# Side-chain preferences at an antibody interface with a Leifsonia YbjN domain-containing protein

## The starting interface

The starting design is an antibody Fv modelled against a mostly helical surface of a YbjN domain-containing protein from Leifsonia.

Target: MLGRKEYTYDELEHARSEVVGQLAAYEVLAGTLDDPAGLAALEVFSPGFFTTMLLALDRPFVHRLHLVTGTDGNALNEVEMLVDSIINHGGVLQPSTELTLDPETSVTRIAFGEEIHLTVDQFERLAAAFFVEIEKKFIIEAAEFD

Starting design: VH: QVQLQESGPGLVKPSETLSLTCTVSGGSISNRADIWGWIRQPPGKGLEWIGSIYGVRFIYYNPSLKSRVTISVDTSKNQFSLKMNSMTAADTAVYYCARGRFELNPDTGRLLNPGFDYWGQGTLVTVSS VL: QSALTQPPSVSGAPGQRVAISCTGSSANIGAGNDVHWYQQLPRTAPKLLIYGRDKRASGVPDRFSGSQSGTSASLVITGLQPEDEADYFCQSRANNGITIVFGTGTKVTVL

Modelled complex:
């Protein structure tokens, strides 16, 4: 019964900086590769890396209170379902009886029953949407001090 | 917020080594989302990128200067430094340190490569006998 | 090594519109790299004006706008003010995003 109803702006900015820093490192690495073998290796590496990054995205906010998060298929719901499927369902996206998610309108567009293999584009869009939802629903101080 | 200040000699003799330090305050040089750069501007001329540090440890240089430039970081002092060997009169310029920050665009979800949003005031380095 | 090409100067009367071009190649702007713009007042450090092709930096008036297409970018100043008289530089990345290149610079004169 100890769900968090709010996070501080500092907690959000720290989490954002960590994710953005890893994305920046990935972009720098990708930019140094100009040979077919290196590019192919990057393509093989990337889905596992972004699966790990998704878990890292979720972790600082894992205790978010469901009442505040909602159940309407927003990015917080999508991350929750993806993380649960990675951990508990062998990396295959499973539907929920409690959360609404429409693969035709979700951020990642991953279908139910599909193996979860995040591209950099899918992860970046999902992380951006996730932070927008955290800021909107869980951050009060930043909006009121200006 | 973040402030940068260049320090070092204003005069360097030909063939000797320039050594400059940029001191960072109001933020950490260890932030992995940041890029830290050295840029120079000869009097009356344009800007030339010398090199940059990405995150803590990845360092890249202007290819035309790479053979004689070294950039380093000292996290304990919150500083980064420039050494440039074999100085000539053509290297007379105002030298700037600067910071850029990677940003994840909230509207498009695209990682934006940064521009330099904070600059030091610059230090004139003259190469003369 | 290849700088981005800008006109050496442009001019306009107060209240007018001026545009500054920034021309690159397939190795920089044409590779999809964002263009940034800087304003440099006399004897001062450059100040970030536009980043990410079209986003205004904090505190920059909405009379400044940026755009980018193909191998070129443009900075537009509407409602030109005397304090806009400065040098303007574009900047992009090259070599798969590893290196940084600046434009040749444009002096804006307010008549």
């Amino acid at each position: 019964m100890l769900g968090r109803k709010e996070y501080t702006y500092d907690e959000l900015e720290h989490a954002r900086s960590e994710v953005v820093g890893q994305l920046a490192a990935y972009e720098v690495l990708a930019g140094t590769l100009d040979d077919p073998a290196g590019l192919a290796a990057l393509e093989v590496f990337s889905p596992g890396f972004f699966t790990t990054m998704l878990l890292a995205l979720d972790r600082p906010f894992v205790h978010r209170l469901h009442l505040v998060t909602g159940t309407d298929g927003n990015a917080l719901n999508e991350v929750e379902m993806l993380v649960d499927s990675i951990i508990n369902h062998g990396g295959v996206l499973q539907p929920s009886t409690e959360l609404t998610l429409d693969p035709e309108t979700s951020v990642t567009r991953i279908a139910f029953g599909e193996e979860i293999h995040l591209t950099v584009d899918q992860f970046e869009r999902l992380a951006a949407a996730f932070f927008v939802e955290i800021e909107k629903k869980f951050i009060i101080e930043a909006a009121e001090f200006d | 917020q973040v402030q940068l200040q260049e320090s070092g000699p204003g005069l360097v003799k030909p063939s000797e080594t320039l050594s400059l330090t940029c001191t960072v305050s109001g933020g950490s040089i260890s932030n992995r989302a940041d890029i830290w750069g050295w840029i120079r501007q000869p009097p009356g001329k344009g800007l030339e990128w010398i090199g940059s540090i990405y995150g803590v440890r990845f360092i890249y240089y202007n290819p035309s200067l790479k053979s004689r430039v070294t950039i380093s970081v000292d996290t304990s002092k919150n500083q980064f430094s420039l050494k440039m060997n074999s100085m000539t009169a053509a290297d007379t310029a105002v030298y700037y340190c600067a910071r850029g920050r990677f940003e994840l665009n909230p509207d498009t979800g695209r990682l934006l490569n940064p521009g330099f949003d904070y600059w030091g005031q610059g230090t004139l380095v003259t190469v003369s006998s | 090594q290849s700088a981005l090409t800008q006109p050496p100067s442009v001019s306009g009367a107060p209240g007018q519109r001026v545009a500054i071009s920034c021309t690159g190649s397939s190795a920089n702007i044409g590779a999809g790299n964002d263009v940034h713009w800087y304003q440099q007042l006399p004897r001062t450090a450059p100040k970030l004006l536009i980043y990410g092709r079209d986003k205004r930096a904090s505190g920059v008036p909405d009379r400044f706008s940026g755009s980018q297409s193909g191998t070129s970018a443009s900075l537009v100043i509407t409602g030109l003010q005397p304090e806009d008289e400065a040098d303007y530089f574009c900047q992009s990345r090259a070599n798969n995003g590893i290196t940084i290149v600046f434009g040749t610079g444009t002096k804006v004169t307010v008549l």

All structures and binding changes are computed predictions, not laboratory measurements. Numbering is sequential along each chain, without an antibody scheme. Antibody residues are marked heavy or light, and all others belong to the target.

In CDR-H1, heavy N31 hydrogen-bonds to target S17, heavy R32 forms a salt bridge with E18, and heavy A33 rests against V20. Heavy Y54 and heavy Y60 of CDR-H2 meet V28. CDR-H3 spans two stretches of the target, around L23 and around E124, while CDR-L3 covers G31 and T32. Each variant is built on and compared with the current lead, initially this design.

## CDR-H3 and CDR-L3

The first variant combines heavy L104I, heavy L111S and light N95T. Heavy L104 lies against target L23, E124, A127 and A128; heavy L111 contacts L23 and E27 and hydrogen-bonds through its backbone to E124; light N95 grazes G31. Predicted affinity falls. The antibody adopts a different pose, with heavy I104 on A25 and V28 and the other new residues lacking stable contact. The leucines may anchor the original pose, but their effects are not separated here.

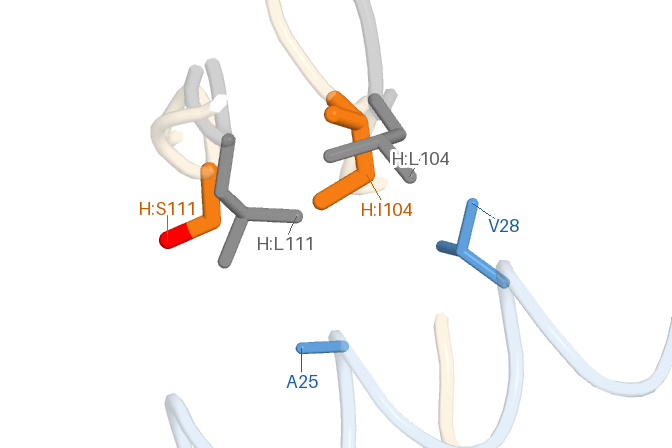
Heavy L104I and heavy L111S near target A25 and V28, with the old binder overlaid on the new pose (old side chains gray, new ones orange, target residues blue). The close-ups each come from a single predicted structure, whose polar contacts are dashed; the description keeps to bonds found in a majority of the models.

Heavy N105I, heavy L111R and light N96L replace, respectively, a marginal contact with A128, the leucine on L23 and E27, and a contact with G31. The modelled interface deteriorates sharply. The pose shifts, neither new heavy residue holds a contact, light L96 only brushes D10, H14 and S17, and heavy Y60 leaves V28 and T32. Placing a charge beside nonpolar L23 is one plausible cause.

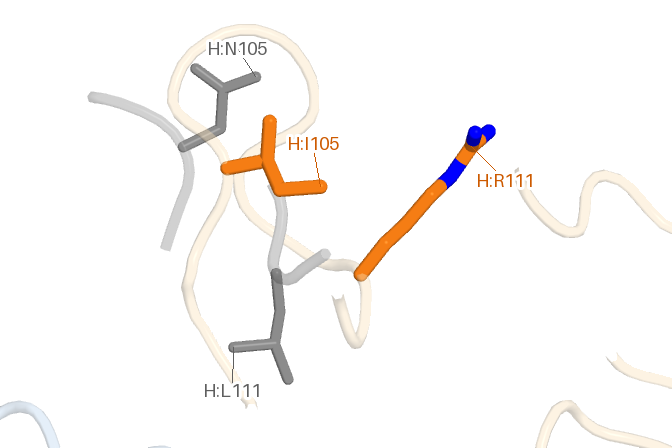
Heavy L111R and heavy N105I, with the old binder overlaid on the new pose.

Heavy F102N and heavy E103R alter a ring resting on A24 and a glutamate just reaching V20. This variant comes out behind in the prediction. Both contacts persist, and heavy A33 and heavy Y54 gain others, but heavy L104 and heavy L111 lose their interactions with E124, and heavy Y60 loses T32. A looser hold on E124 may outweigh the gains.

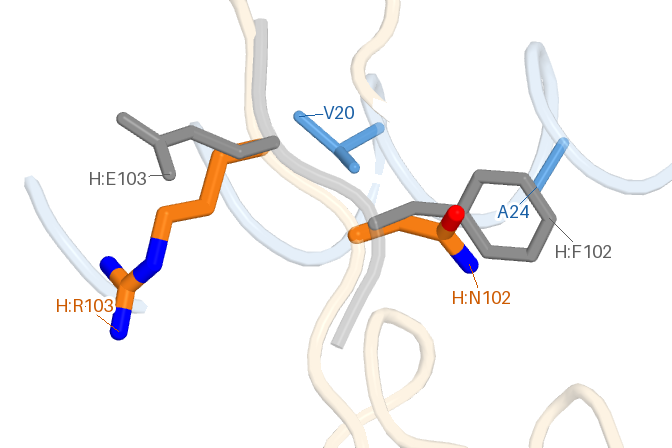
Heavy F102N and heavy E103R with target V20 and A24.

## CDR-H1 and the middle of CDR-H3

Heavy R32L replaces the arginine that forms the salt bridge with E18. Predicted affinity rises, and the variant becomes the current lead. The leucine now lies against E18. An exposed salt bridge competes with water, so nonpolar contact may serve better here.

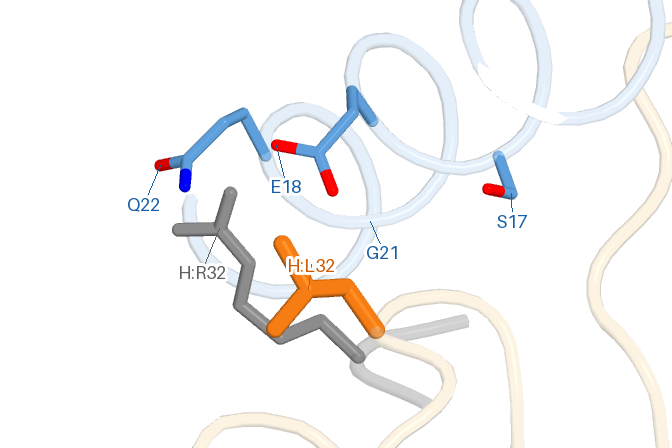
Heavy R32L with target S17, E18, G21 and Q22.

Heavy P106V changes a proline that skims A128 and V132. The substitution is predicted to be neutral and is not kept. Valine makes firmer contact with V132 while light I98 loses T32, so the two effects may cancel.

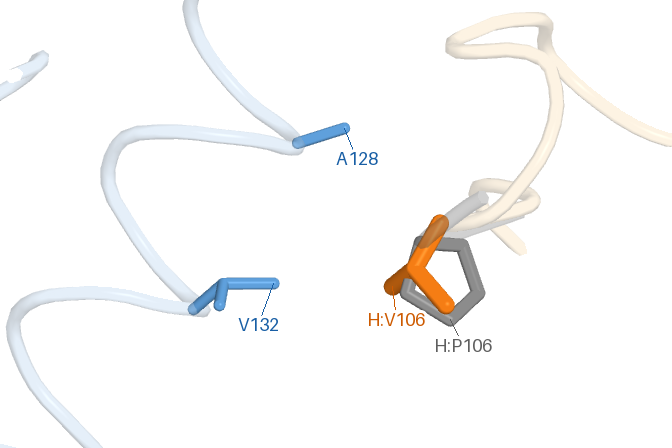
Heavy P106V with target A128 and V132.

Heavy L32V shortens the side chain on E18, while heavy G109S replaces a glycine joined to R125 by a backbone-to-backbone hydrogen bond. Together they are expected to reduce affinity. Valine contacts E18 and G21, and serine touches R125 without that bond. The bond may need glycine's backbone freedom, although the valine could also contribute.

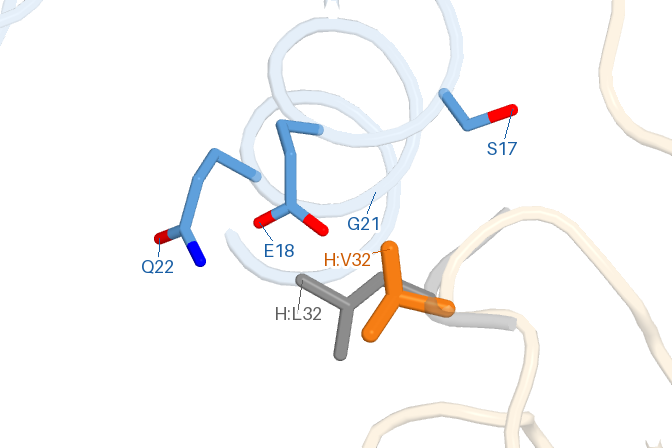
Heavy L32V with target S17, E18, G21 and Q22.

## Aromatic residues facing A24 to V28

Heavy F58H exchanges the ring lying on A25 and V28 for a more polar one. Predicted affinity is about the same, and the current lead stands. Histidine makes no consistent contact, suggesting that the phenylalanine contributes little.

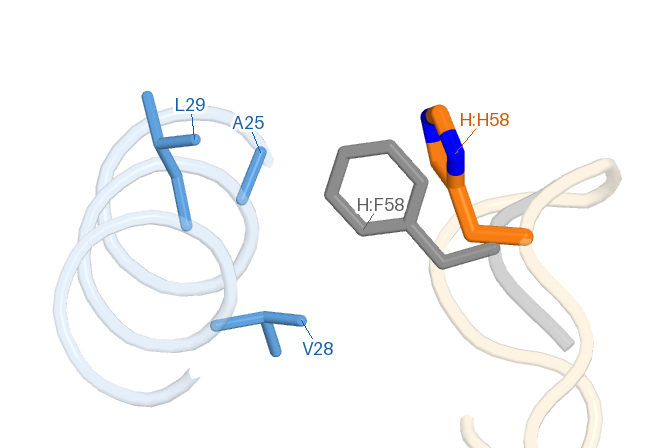
Heavy F58H with target A25, V28 and L29.

Heavy F102A removes the ring over A24. The variant comes out roughly level in the prediction and is not adopted. Alanine scarcely reaches V20 and A24, and heavy Y60 loses V28. The ring appears dispensable, so the earlier setback more likely reflects the introduced asparagine, the arginine or both.

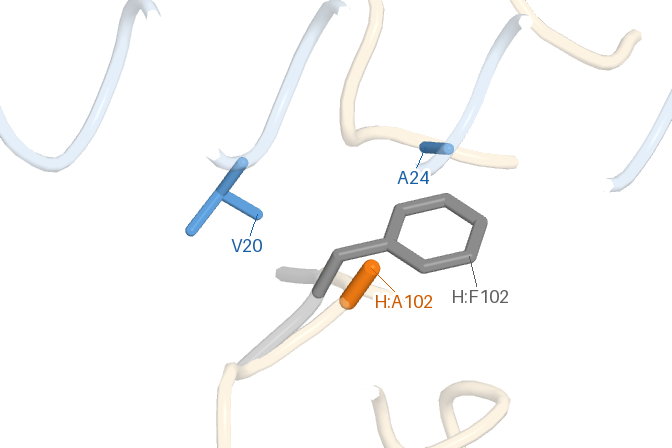
Heavy F102A with target V20 and A24.

## The CDR-H3 leucines

Heavy L111Q puts an amide in place of the leucine against L23 and E27. Predicted affinity falls steeply. Glutamine retains only a faint contact with E124, although heavy L104 gains V20. This single substitution suggests that nonpolar packing beside L23 matters, consistent with the serine and arginine variants.

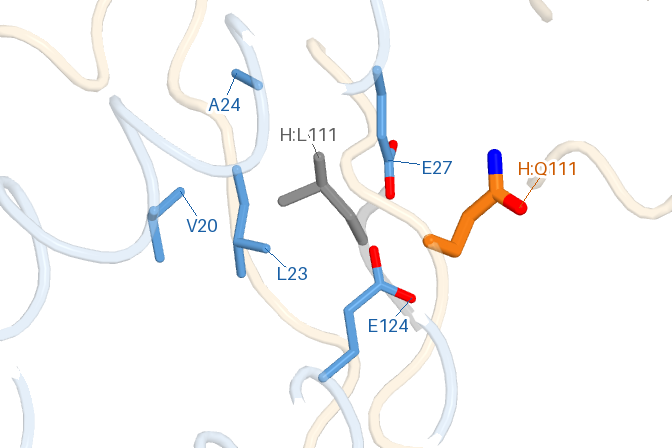
Heavy L111Q with target V20, L23, A24, E27 and E124.

Heavy L104V shortens the leucine on E124, A127 and A128, and light N95V changes a residue with no stable contact in the current lead. The pair is predicted to be strongly deleterious. No reliable pose emerges, so contacts cannot explain the result.

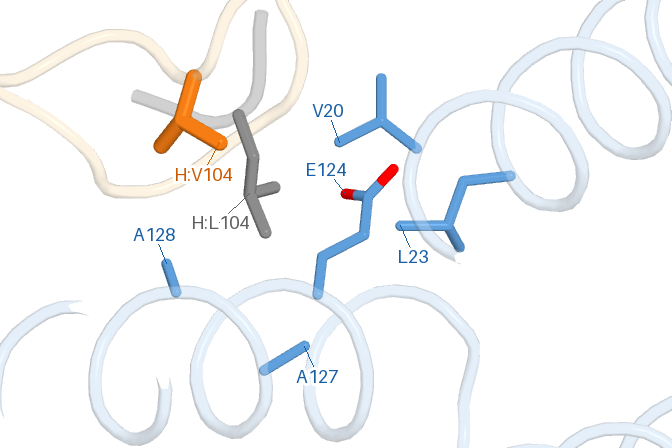
Heavy L104V with target V20, L23, E124, A127 and A128.

Heavy F58I and heavy L104K replace the ring on A25 and V28 and the same leucine. The variant comes out far behind in the prediction, and again the antibody cannot be placed with confidence. Because heavy position 58 tolerates histidine, the lysine is the likelier cause.

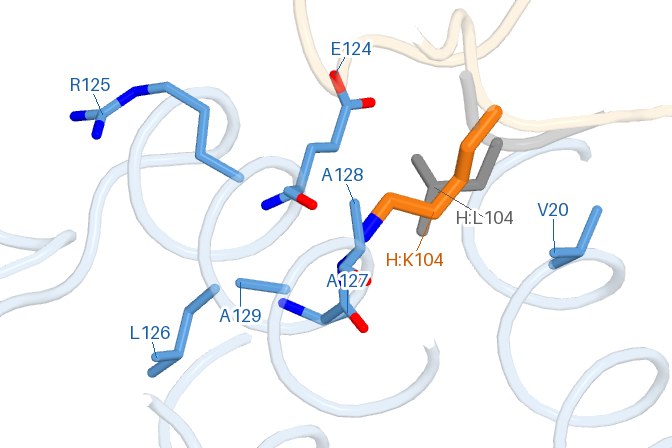
Heavy L104K overlaid on the earlier design's pose, with target V20 and E124 through A129.

## Contacts around V28, G31 and A128

Heavy F58S and heavy Y60R remove two rings from V28, the former also touching A25 and the latter T32. The modelled interface improves, and both substitutions are carried forward. Arginine hydrogen-bonds to the V28 backbone, serine grazes V28 and T32, and light I98 loses T32. The new bond may account for the gain, but neither substitution is tested alone.

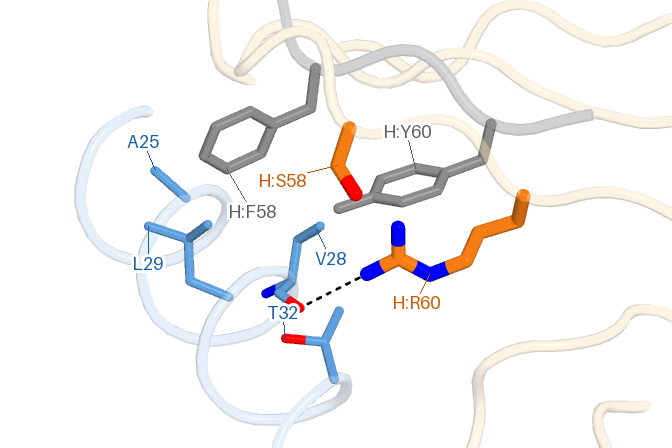
Heavy Y60R and heavy F58S with target A25, V28, L29 and T32.

Heavy N105D, heavy P106L and light I98L are introduced together. The asparagine skims A128, the proline skims A128 and V132, and the isoleucine contacts G31. The combination is expected to enhance affinity and becomes the current lead. Heavy L106 settles against A128 and V132, light L98 spans V28, G31 and T32, and light N96 gains packing against G31, while heavy D105 stays peripheral. Broader coverage of both nonpolar patches is a likely reason, though individual contributions are unresolved.

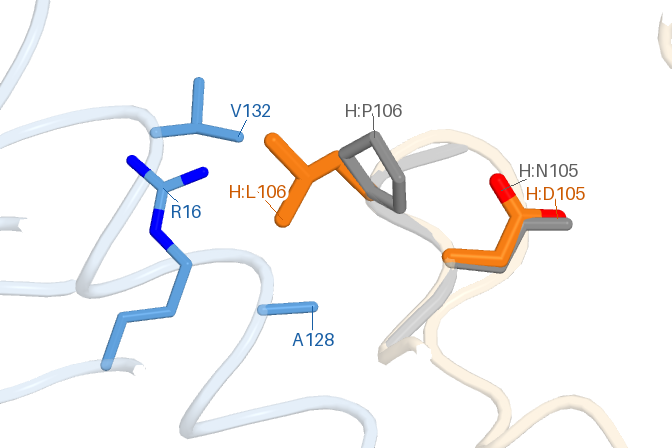
Heavy P106L and heavy N105D with target R16, A128 and V132.

Heavy L104K, now alone, replaces the leucine against E124, A127 and A128. The modelled interface deteriorates severely. In a different pose, lysine forms a salt bridge with D34, hydrogen-bonds to its backbone and contacts P36 and L39. The original alanine-lined site probably accommodates a charge poorly, despite nearby E124.

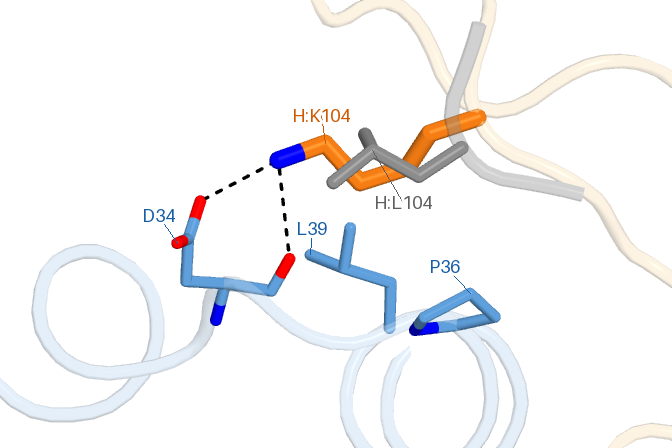
Heavy L104K with target D34, P36 and L39, with the old binder overlaid on the new pose.

Light L98F enlarges the side chain covering V28, G31 and T32. Predicted affinity holds about steady, and leucine is retained. The ring keeps V28 and G31 but not T32, and light N96 loses its hydrogen bond and packing with G31. Those contacts may be minor, or the larger ring may compensate.

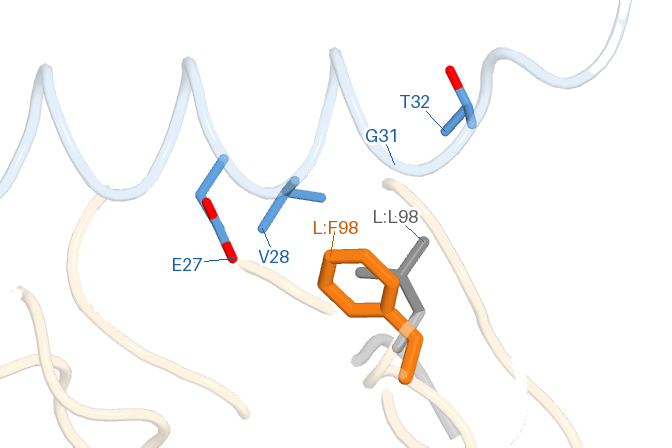
Light L98F with target E27, V28, G31 and T32.

Heavy L104I and light L98Y change the leucine on E124, A127 and A128 and the leucine on V28, G31 and T32. Predicted affinity falls sharply. Isoleucine contacts V20, L23 and A128, giving up E124 and A127. Tyrosine lies against E27, V28 and G31, both it and heavy N113 hydrogen-bond to E27, and light N96 again loses G31. Since phenylalanine is tolerated at light position 98, isoleucine's branching near the backbone is a plausible cause, though the tyrosine hydroxyl cannot be excluded.

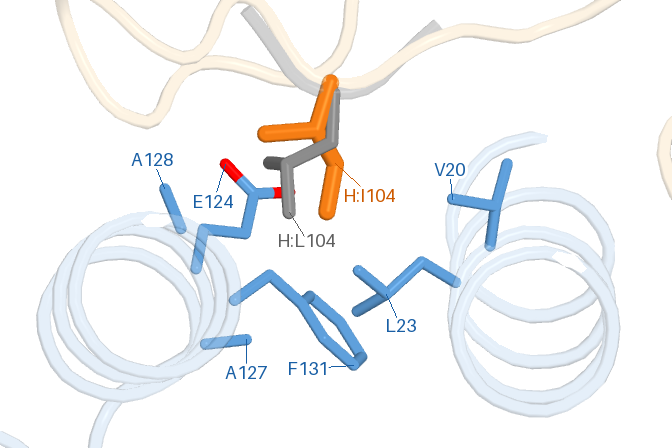
Heavy L104I with target V20, L23, E124, A127, A128 and F131.

## The complete interface

The best design carries heavy R32L, heavy F58S, heavy Y60R, heavy N105D, heavy P106L and light I98L. It comes out far ahead of the starting design in the prediction, with a confidently modelled interface.

Final design: VH: QVQLQESGPGLVKPSETLSLTCTVSGGSISNLADIWGWIRQPPGKGLEWIGSIYGVRSIRYNPSLKSRVTISVDTSKNQFSLKMNSMTAADTAVYYCARGRFELDLDTGRLLNPGFDYWGQGTLVTVSS VL: QSALTQPPSVSGAPGQRVAISCTGSSANIGAGNDVHWYQQLPRTAPKLLIYGRDKRASGVPDRFSGSQSGTSASLVITGLQPEDEADYFCQSRANNGLTIVFGTGTKVTVL

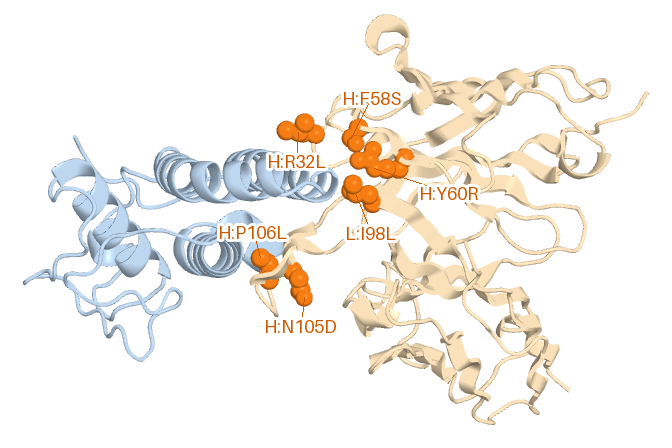
The whole final complex, with the target pale blue, the binder pale orange and side chains that differ from the start as orange spheres.

The predictions favor a largely nonpolar interface anchored by leucine at heavy position 104, against E124, A127 and A128, and at heavy position 111, against L23 with a backbone hydrogen bond to E124. Every variant altering either fares worse. Charged or polar replacements are disfavored there, and even isoleucine and valine at heavy position 104 look risky, although they are tested only in combinations.

Around this core, the predictions favor leucine at heavy position 32, near G21, and, as a set with heavy D105, leucines at heavy position 106 and light position 98 to cover A128 and V132 on one side and V28 to T32 on the other. They also favor a small serine at heavy position 58 paired with arginine at heavy position 60. Aromatic rings at heavy positions 58 and 102 appear optional, whereas heavy E103 and heavy G109 are more safely retained. New polar contacts do not rescue predicted affinity in any variant that replaces an anchoring leucine.